Side-chain substitutions in a nanobody against a DUF1033 family protein

The surface covered by the binder comprised one face of a helix, the strand that follows it, and nearby loops, with hydrophobic side chains lying among polar ones. It belonged to a DUF1033 family protein from an unclassified Sporosarcina, and the binder was a nanobody (VHH) of 117 residues. All structures and outcomes described here were computed predictions, and none was measured in a laboratory.

Target sequence: MYEVVYMKADFEPWWMFEEWREYSVTSKTFTDSQSMQEHLQQLIEEMLPQFDYYEHRKGCFHAFWSDSEKHYCEGCEGDSQIYHGIIVLFNDRPNLS

Starting nanobody: QVQLVESGGGLVQPGGSLRLSCAASRSISSIFEMGWYRQAPGKERESVASHYSSGHTKYADSVKGRFTISRDNAKNTVYLQMNSLKPEDTAVYYCTTSDLFGDDESWGQGTQVTVSS

Predicted structure:
């Protein structure tokens, strides 16, 4: 069972902090790898023009961000960078290549 | 596996230009991401520019407006046009490839760029 999770947080998705699912915005599940890959590719191509920066790691973590999208963090006494993240899971674990 | 060979580095004065080339051992038209990283002595490797198979490009903030990445699919070559060079651009520049669906990446051996009076 594949899952593609779109999330929005003030940390990159590859950290996978314990409560990371609380930042999930949407997700979609797939029974086969090809359908998951087609969805992921379409999502990435839609997001590429929307953000200034993109980084991806390990075949399953993707982060998009722009300098203009920040959230004030009172505990930090400053702005925190907002990341639009995608995590690809297989059986509830990162889909590592 | 893609083999990558960089060329075009050298010594240039501040304000000058260089064009880096990266020749690939196979067709690059379907490669999801091709890009350039650089590493200065004592610093971590950083992304400079990326070109995606969709045609979109991304740049590090420090090089926006000065550097341009492009692909020539017919020549299996990626270019980095570097204008208005600064001493801070001094580094070894590496050509890279990356796939969307795997952890596969390839790196060239690098080409030295030195910006000095």
């Amino acid at each position: 069972m594949y899952e593609v999770v779109y999330m929005k947080a003030d940390f990159e998705p590859w950290w996978m902090f314990e409560e990371w699912r609380e930042y999930s915005v949407t997700s979609k599940t797939f029974t086969d790898s090809q359908s998951m890959q087609e969805h992921l590719q379409q999502l990435i191509e839609e997001m590429l023009p929307q953000f200034d920066y993109y980084e991806h790691r390990k075949g399953c973590f993707h982060a998009f961000w722009s300098d203009s999208e920040k959230h004030y963090c009172e505990g930090c006494e400053g702005d925190s960078q907002i990341y639009h993240g995608i995590i690809v899971l297989f059986n509830d674990r990162p889909n590592l290549s | 596996q893609v083999q990558l060979v960089e060329s075009g580095g050298g010594l240039v004065q501040p304000g000058g230009s260089l064009r880096l080339s990266c020749a690939a051992s196979r067709s690059i038209s379907s490669i999801f991401e091709m890009g350039w990283y650089r590493q200065a002595p004592g610093k971590e490797r950083e992304s400079v520019a990326s070109h995606y198979s969709s045609g979109h490009t991304k740049y590090a903030d420090s090089v926006k407006g000065r550097f341009t990445i492009s692909r020539d699919n017919a020549k299996n070559t990626v270019y980095l046009q570097m204008n208005s060079l600064k001493p801070e651009d001094t580094a070894v520049y590496y050509c890279t490839t990356s796939d969307l669906f795997g952890d596969d990446e390839s790196w060239g051996q690098g080409t030295q760029v030195t910006v000095s009076s």

Residues are numbered sequentially along each chain, without an antibody numbering scheme. In the starting model, all three complementarity-determining regions (CDRs) reached the target. In CDR1, Phe32 lay against target Ile44 and Tyr54, and Glu33 formed a hydrogen bond with target His56. In CDR2, Tyr52, Lys58 and the binder's own His56 gathered around target Leu48. In CDR3, Leu100 and Phe101 rested on the helix, while Ser98 and Asp103 made hydrogen bonds nearby. Each candidate was made from, and compared with, the best design so far, called the reference. Substitutions always refer to the binder.

1. Glu33Tyr with Leu100Val made predicted binding much weaker. In the reference, Glu33 of CDR1 was hydrogen-bonded to target His56, and Leu100 of CDR3 lay against target Gln41. The candidate could not be placed on the target with confidence, so its contacts could not be read. Replacing a carboxylate with a bulky ring may have disrupted the histidine interaction, and the shorter valine may have fallen short of the helix, but the two effects could not be separated. The starting design remained the reference.

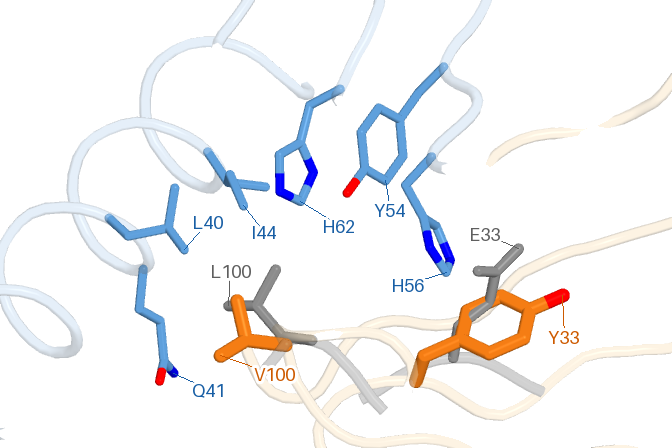
Glu33Tyr and Leu100Val near target Leu40, Gln41, Ile44, Tyr54 and His56, with old side chains in gray, new ones in orange and target residues in blue. Here and below, any dashes link polar atoms that lie close in one sampled model; a bond that most other predictions lack is treated as absent in the text.

2. With Met34Val and Ser98Gln, the candidate's predicted affinity rose above that of the reference. Position 34 in CDR1 had no consistent contact with the target as either methionine or valine. In CDR3, Ser98 had formed a hydrogen bond with target His56, whereas the longer glutamine packed against that residue. The backbone hydrogen bond between binder Asp103 and target Ser97 disappeared. The gain may have come from the new packing or from an effect of valine within the nanobody, and neither substitution could be credited alone. Both were carried forward.

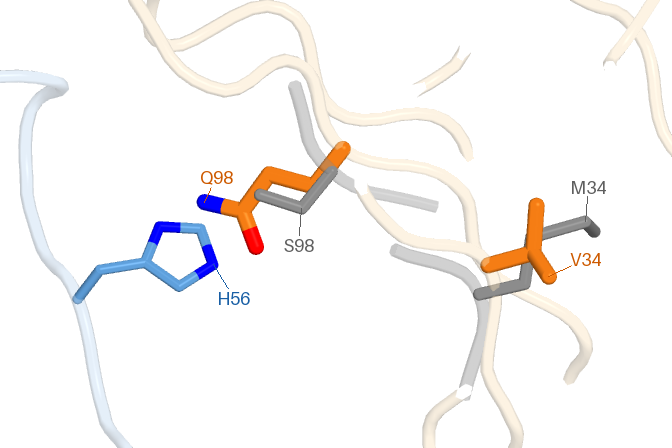
Ser98Gln and Met34Val, shown with target His56.

3. Against the reference, the Phe32Ile candidate lost on predicted affinity. The phenylalanine in CDR1 had spanned target Ile44 on the helix and Tyr54 and His56 on the strand, but isoleucine touched only target Gln41. Binder Gln98 also lost its packing against target His56, although binder Lys58 gained contact with target Tyr54. A broad, flat ring probably bridged helix and strand better than a compact, branched side chain. Phe32 was retained.

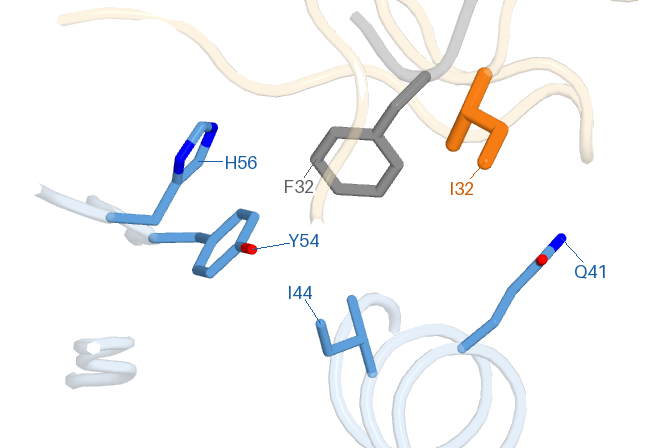
Phe32Ile beside target Gln41, Ile44, Tyr54 and His56.

4. In modelled binding, the Leu100Ile candidate was impaired. Leucine had rested on target Leu40 and Gln41, and isoleucine kept those contacts while also reaching target Ile44. Elsewhere, binder Phe32 lost contact with target His56. The two isomers are similarly hydrophobic, but isoleucine branches closer to the backbone, which may have altered how CDR3 and its neighbours sat on the target. An added contact did not amount to a better fit, and leucine was kept.

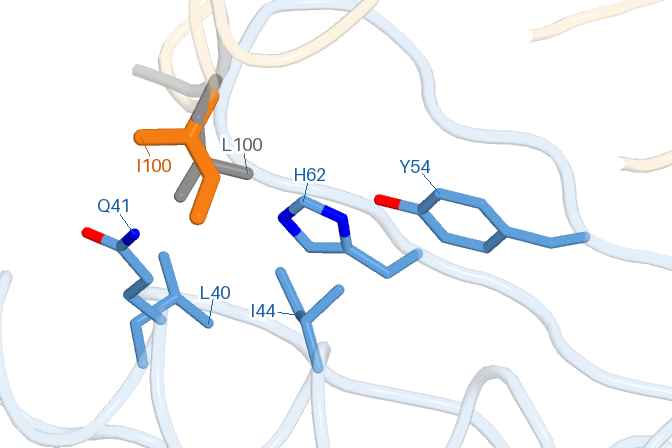
Leu100Ile with target Leu40, Gln41, Ile44, Tyr54 and His62.

5. In terms of predicted binding, Ser53Glu was a large step backward from the reference. This CDR2 serine had only grazed target Gln41 and Glu45, and with glutamate no reliable arrangement of the complex emerged. A plausible explanation was that the longer side chain crowded the helix and brought a negative charge close to that of target Glu45. The substitution was discarded.

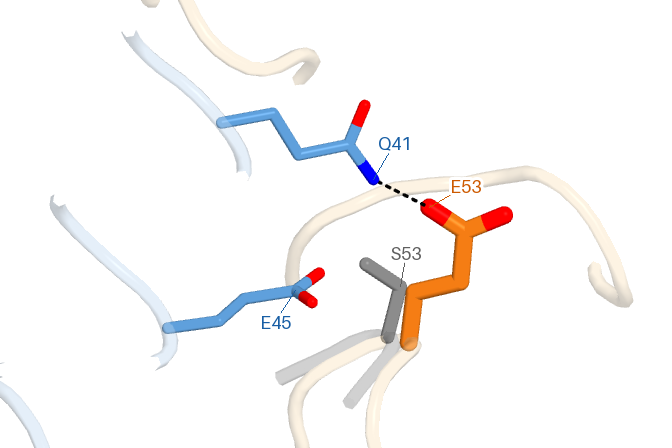
Ser53Glu next to target Gln41 and Glu45.

6. For the candidate combining Phe32Leu and His56Trp, binding was expected to be much weaker than that of the reference. Binder Phe32 had contacted target Ile44, Tyr54 and His56, while binder His56, in CDR2, had lain on target Leu48 and Pro49. The altered nanobody had no dependable position on the target. Loss of the ring at position 32 may have contributed, as the isoleucine result suggested, and tryptophan may have been too large for the end of the helix. Their shares in the loss were unknown, and neither was kept.

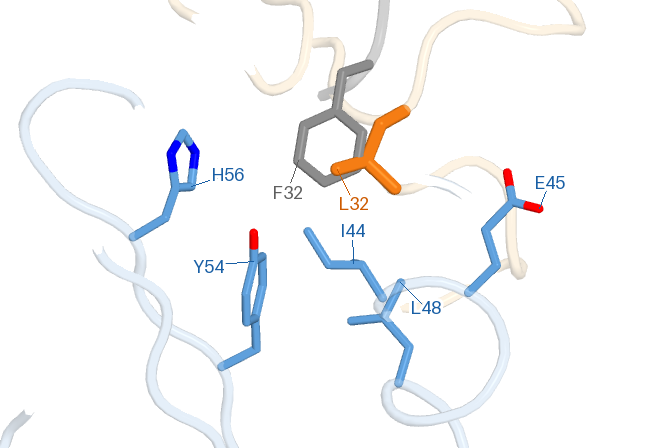
Phe32Leu among target Ile44, Glu45, Leu48, Tyr54 and His56.

7. Phe101Leu made predicted binding stronger. The CDR3 phenylalanine had packed against target Gln37 and Leu40 and formed a backbone hydrogen bond with target Ser97. Leucine lay instead against target Met36 and Gln37. Binder Leu100 now also reached target Gln37, and binder Ser53 gained a hydrogen bond to target Gln41, while binder Phe32 lost contact with target Tyr54 and His56. The smaller hydrophobic side chain appeared to let the nanobody settle toward the helix at some cost on the strand. This candidate became the reference.

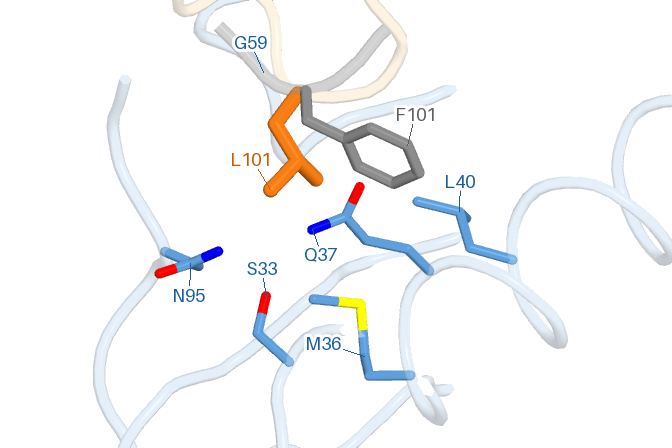
Phe101Leu with target Ser33, Met36, Gln37, Leu40, Gly59 and Asn95.

8. The Tyr52Val candidate's computed affinity sank far below that of the reference. Tyr52 in CDR2 had lain across target Leu48 and Tyr54, and without it the complex could not be modelled with confidence. Valine is hydrophobic but lacks the length, ring and hydroxyl of tyrosine, so it probably could not fill the same space between helix and strand. Tyrosine stayed.

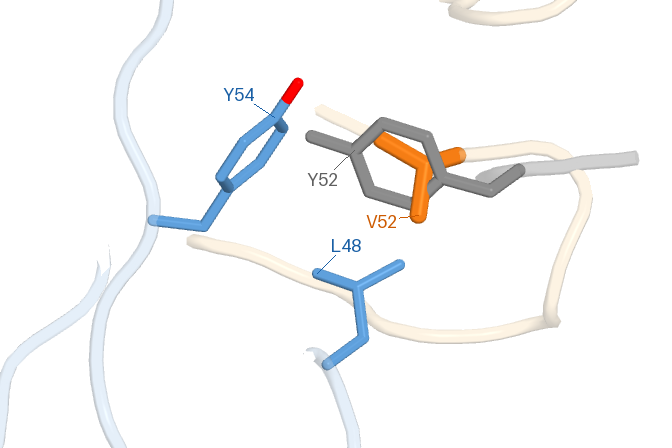
Tyr52Val opposite target Leu48 and Tyr54.

9. Against the reference, the Ser54Lys candidate roughly tied on predicted affinity. Serine and lysine at this CDR2 position both packed against target Glu45, and in the candidate binder Ser53 gained a hydrogen bond to that glutamate. Opposite charges were brought together, but no salt bridge appeared. Charged groups at a protein surface are already well solvated, which may explain why their proximity brought no clear benefit. The reference kept Ser54.

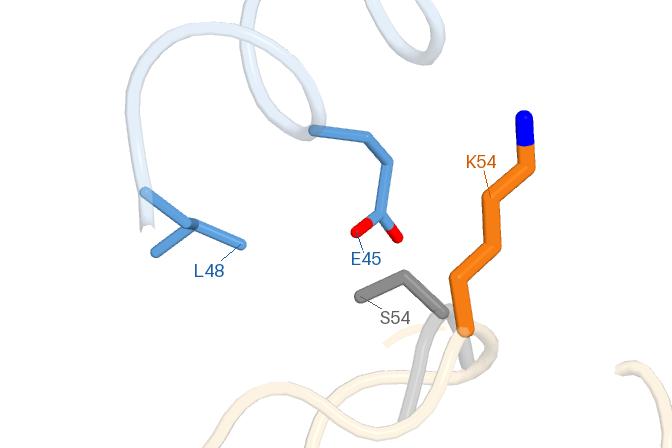
Ser54Lys near target Glu45 and Leu48.

10. Predicted binding of the Tyr52Phe candidate was severely impaired. Phenylalanine preserved the packing against target Leu48 and Tyr54. Elsewhere, binder Ser53 lost its hydrogen bond to target Gln41, and binder Gln98 gained one to target His56. These modest changes did not explain so large a loss. The comparison implied that the tyrosine hydroxyl mattered, although no partner for it was identified on the target. Tyr52 was again retained.

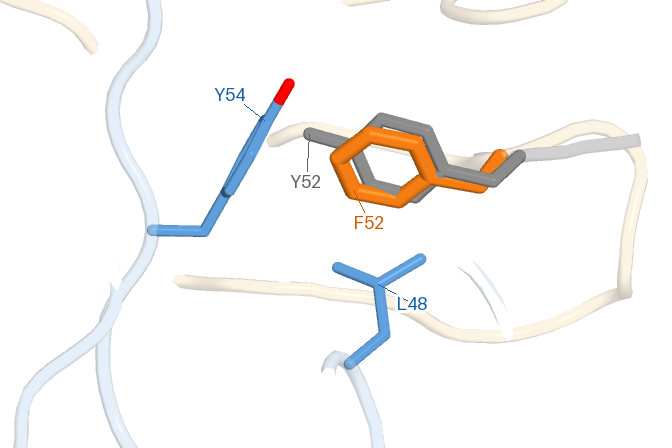
Tyr52Phe beside target Leu48 and Tyr54.

11. In terms of computed binding, Gly102Asp was neither a clear gain nor a clear loss. Both residues at this CDR3 position only brushed target Gly59 and Ser97. Binder Phe32 regained contact with target Tyr54 and His56, and binder Asp103 met target Lys58, but binder Leu100 drew away from target Gln37. The aspartate seemed to be accommodated at the edge of the interface, with the surrounding changes perhaps offsetting one another. It was not carried forward.

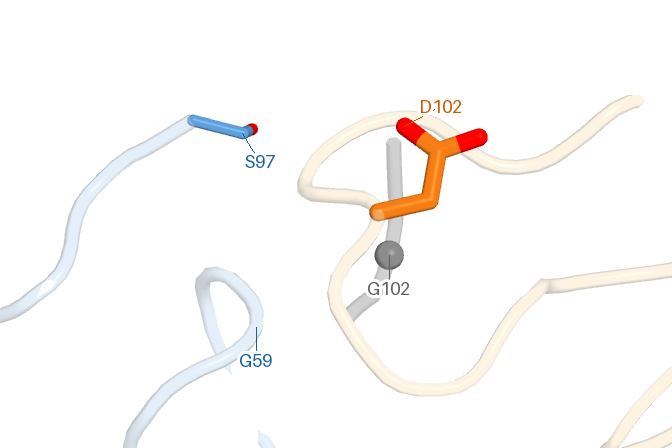
Gly102Asp near target Gly59 and Ser97.

12. For the Ser53Ala candidate, binding was expected to be on par with that of the reference. Alanine could not keep the serine's hydrogen bond to target Gln41 and made only glancing contact with target Gln41 and Glu45. Meanwhile, binder Phe32 gained packing against target Gln41, and binder Ser54 gained a backbone hydrogen bond with target Glu45. Taken with the glutamate result, this suggested that being small and uncharged mattered more at position 53 than carrying a hydroxyl. The reference was unchanged.

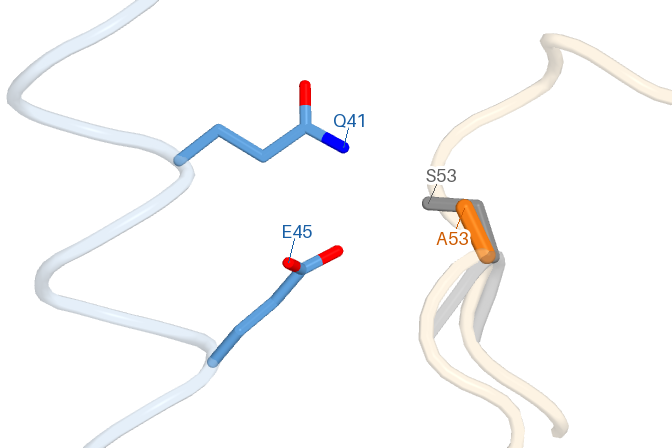
Ser53Ala with target Gln41 and Glu45.

13. Leu100Gln made modelled binding much weaker. Leucine had lain along target Gln37, Leu40 and Gln41, whereas the glutamine candidate yielded no trustworthy placement. The target glutamines have polar tips, but their methylene groups, together with target Leu40, can offer a largely nonpolar surface. An amide pressed against it would probably give up water without adequate compensation. Leucine was kept.

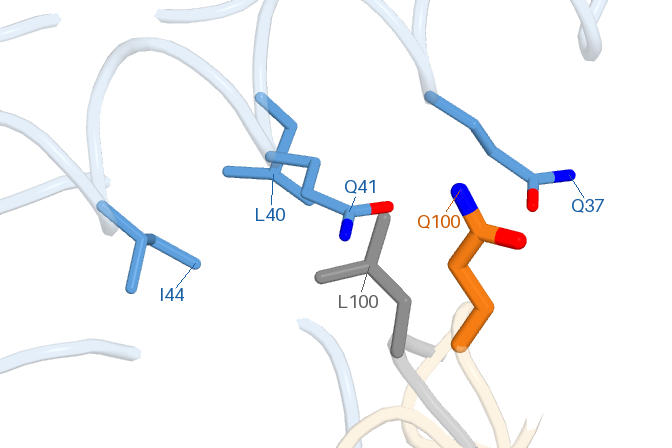
Leu100Gln, superimposed on the earlier design's pose, with target Gln37, Leu40, Gln41 and Ile44.

14. The Asp103Gln candidate's predicted affinity rose above that of the reference. The CDR3 aspartate had scarcely reached target Ser97, but glutamine packed against it, and no other contact changed. Glutamine is longer by a methylene group and carries no charge, so better reach, a lower cost of partial burial, or both may have accounted for the gain. The substitution was carried forward into a new reference.

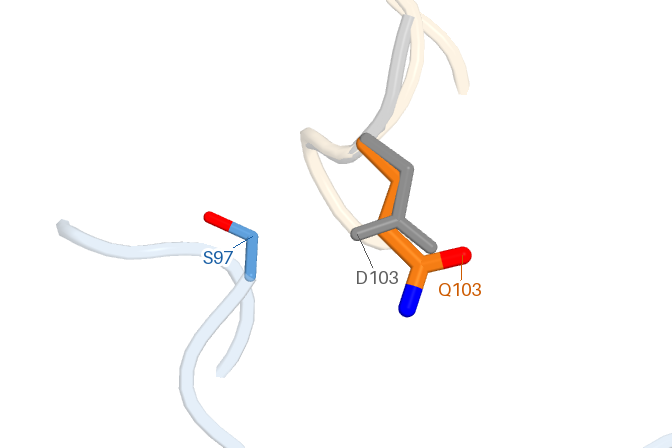
Asp103Gln beside target Ser97.

15. Against the reference, the Gly102Ala candidate lost heavily on predicted affinity. Glycine had skimmed target Gly59 and Ser97, while alanine made no persistent contact. Binder Leu100 lost target Gln37, binder Leu101 lost target Met36, and binder Ser54 lost target Glu45. New packing appeared in CDR1, between Phe32 and target Gln41 and Glu45, and between Glu33 and target His56. The pattern suggested that CDR3 had shifted on the helix. A strict need for glycine could not be the reason, since aspartate had been tolerated, albeit before Asp103Gln, and the contacts left that difference unexplained. Gly102 was retained.

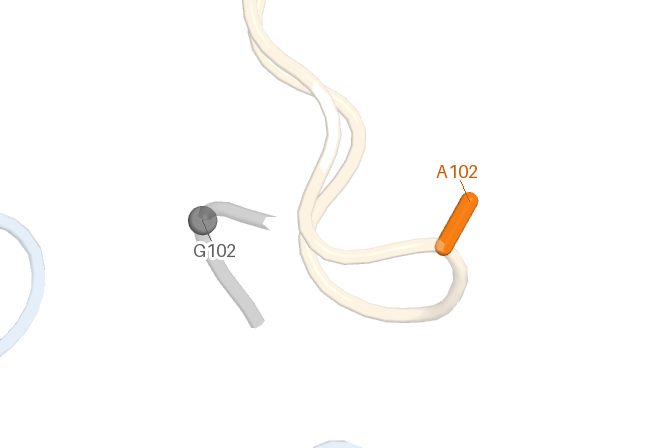
Gly102Ala, with the old binder superimposed on the new pose and no target residue near enough to be drawn.

16. With Tyr52Arg and Ser53Tyr together, computed binding was greatly impaired. In the reference, Tyr52 had covered target Leu48 and Tyr54, and Ser53 had been hydrogen-bonded to target Gln41. No convincing complex was obtained for the candidate. A flexible, charged side chain had replaced the ring at position 52, and a bulky one had entered where only small residues had been tolerated. Either could have been responsible, and both were discarded.

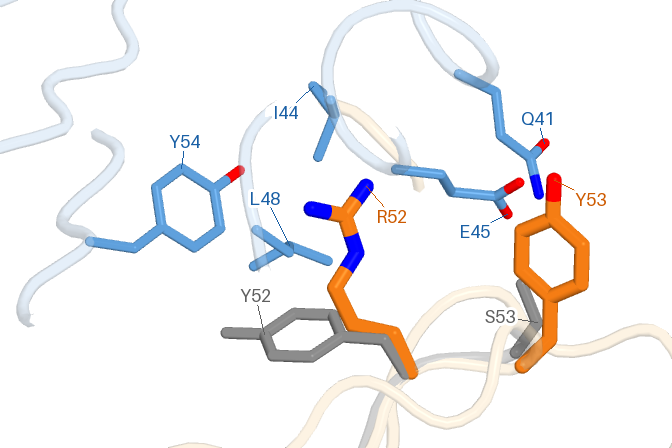
Tyr52Arg and Ser53Tyr, superimposed on the earlier design's pose, with target Gln41, Ile44, Glu45, Leu48 and Tyr54.

17. In terms of predicted binding, Gln98Tyr was a large step backward. Glutamine in this reference only lightly touched target His56, whereas tyrosine packed against it. Binder Leu100 gained contact with target Ile44, binder Leu101 formed a backbone hydrogen bond with target Gln37, and binder Gln103 bonded to the backbone of target Gly59. However, Leu100 lost target Gln37 and Leu101 lost target Met36, just as with Gly102Ala. The large ring may have displaced CDR3 from that part of the helix, although the contacts alone did not account for the size of the loss. Gln98 stayed.

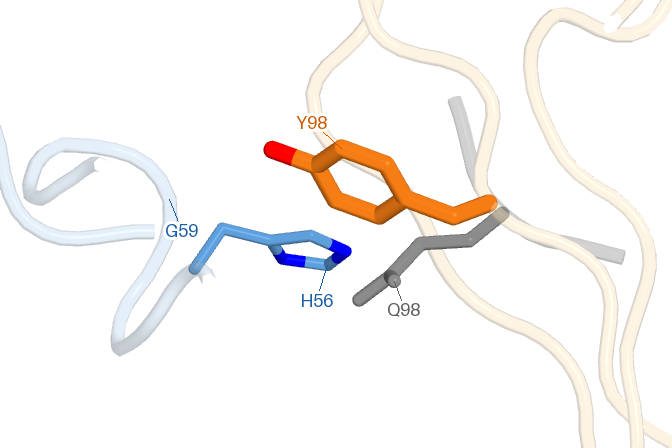
Gln98Tyr near target His56 and Gly59.

18. For the Leu100Asn candidate, binding was expected to be far weaker than that of the reference. Asparagine formed a hydrogen bond with the backbone of target Gln37 but gave up the leucine's packing against target Gln37, Leu40 and Gln41. As with glutamine, a polar amide appeared to be a poor replacement for a well-fitted hydrocarbon, even when it found a bonding partner. The reference was kept.

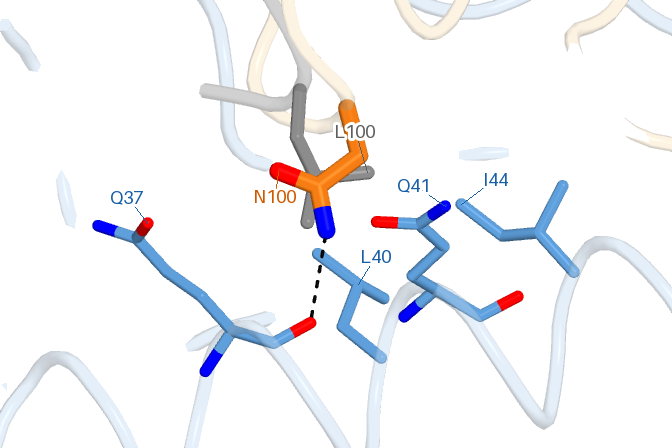
Leu100Asn with target Gln37, Leu40, Gln41 and Ile44.

The best design overall was candidate 14, which carried Met34Val, Ser98Gln, Phe101Leu and Asp103Gln. It was predicted to bind far better than the starting nanobody, although its interface was modelled with only moderate confidence.

Final nanobody: QVQLVESGGGLVQPGGSLRLSCAASRSISSIFEVGWYRQAPGKERESVASHYSSGHTKYADSVKGRFTISRDNAKNTVYLQMNSLKPEDTAVYYCTTQDLLGQDESWGQGTQVTVSS

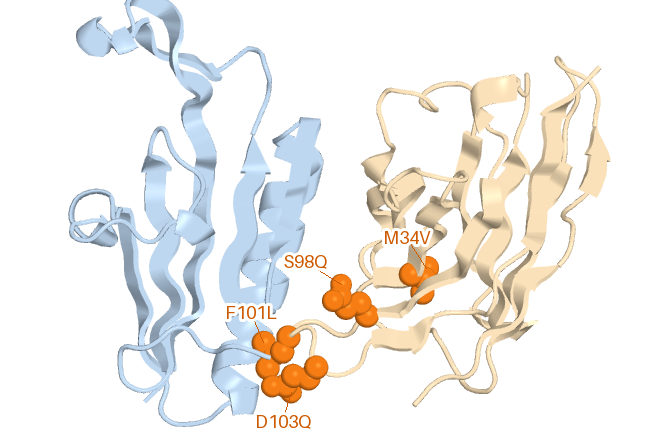
The whole final complex, with the target in pale blue, the binder in pale orange and the side chains that differ from the start as orange spheres.

For this target, the predictions favored a binder that laid aliphatic side chains along the helix and aromatic ones between helix and strand. Leucines at binder positions 100 and 101 together covered target Met36, Gln37, Leu40 and Gln41. Phenylalanine was preferred at position 32, against target Ile44, and tyrosine, including its hydroxyl, at position 52, against target Leu48 and Tyr54. Around these, the predictions favored a small, neutral residue at 53 and glutamine at 103, with Val34 and Gln98 supported as a pair. Binder Glu33 bonded to target His56, binder His56 and Lys58 lay around target Leu48, and framework Asp61 bonded to target Tyr53, but none of these was varied alone.

The predictions disfavored polar amides or beta-branching at binder position 100, loss of the ring at 32, every replacement tried at 52, glutamate at 53, tyrosine at 98 and alanine at 102. Added charge at 54 or 102 offered no clear advantage. On the whole, they favored preserving the fit of CDR3 along the helix over adding contacts at its expense.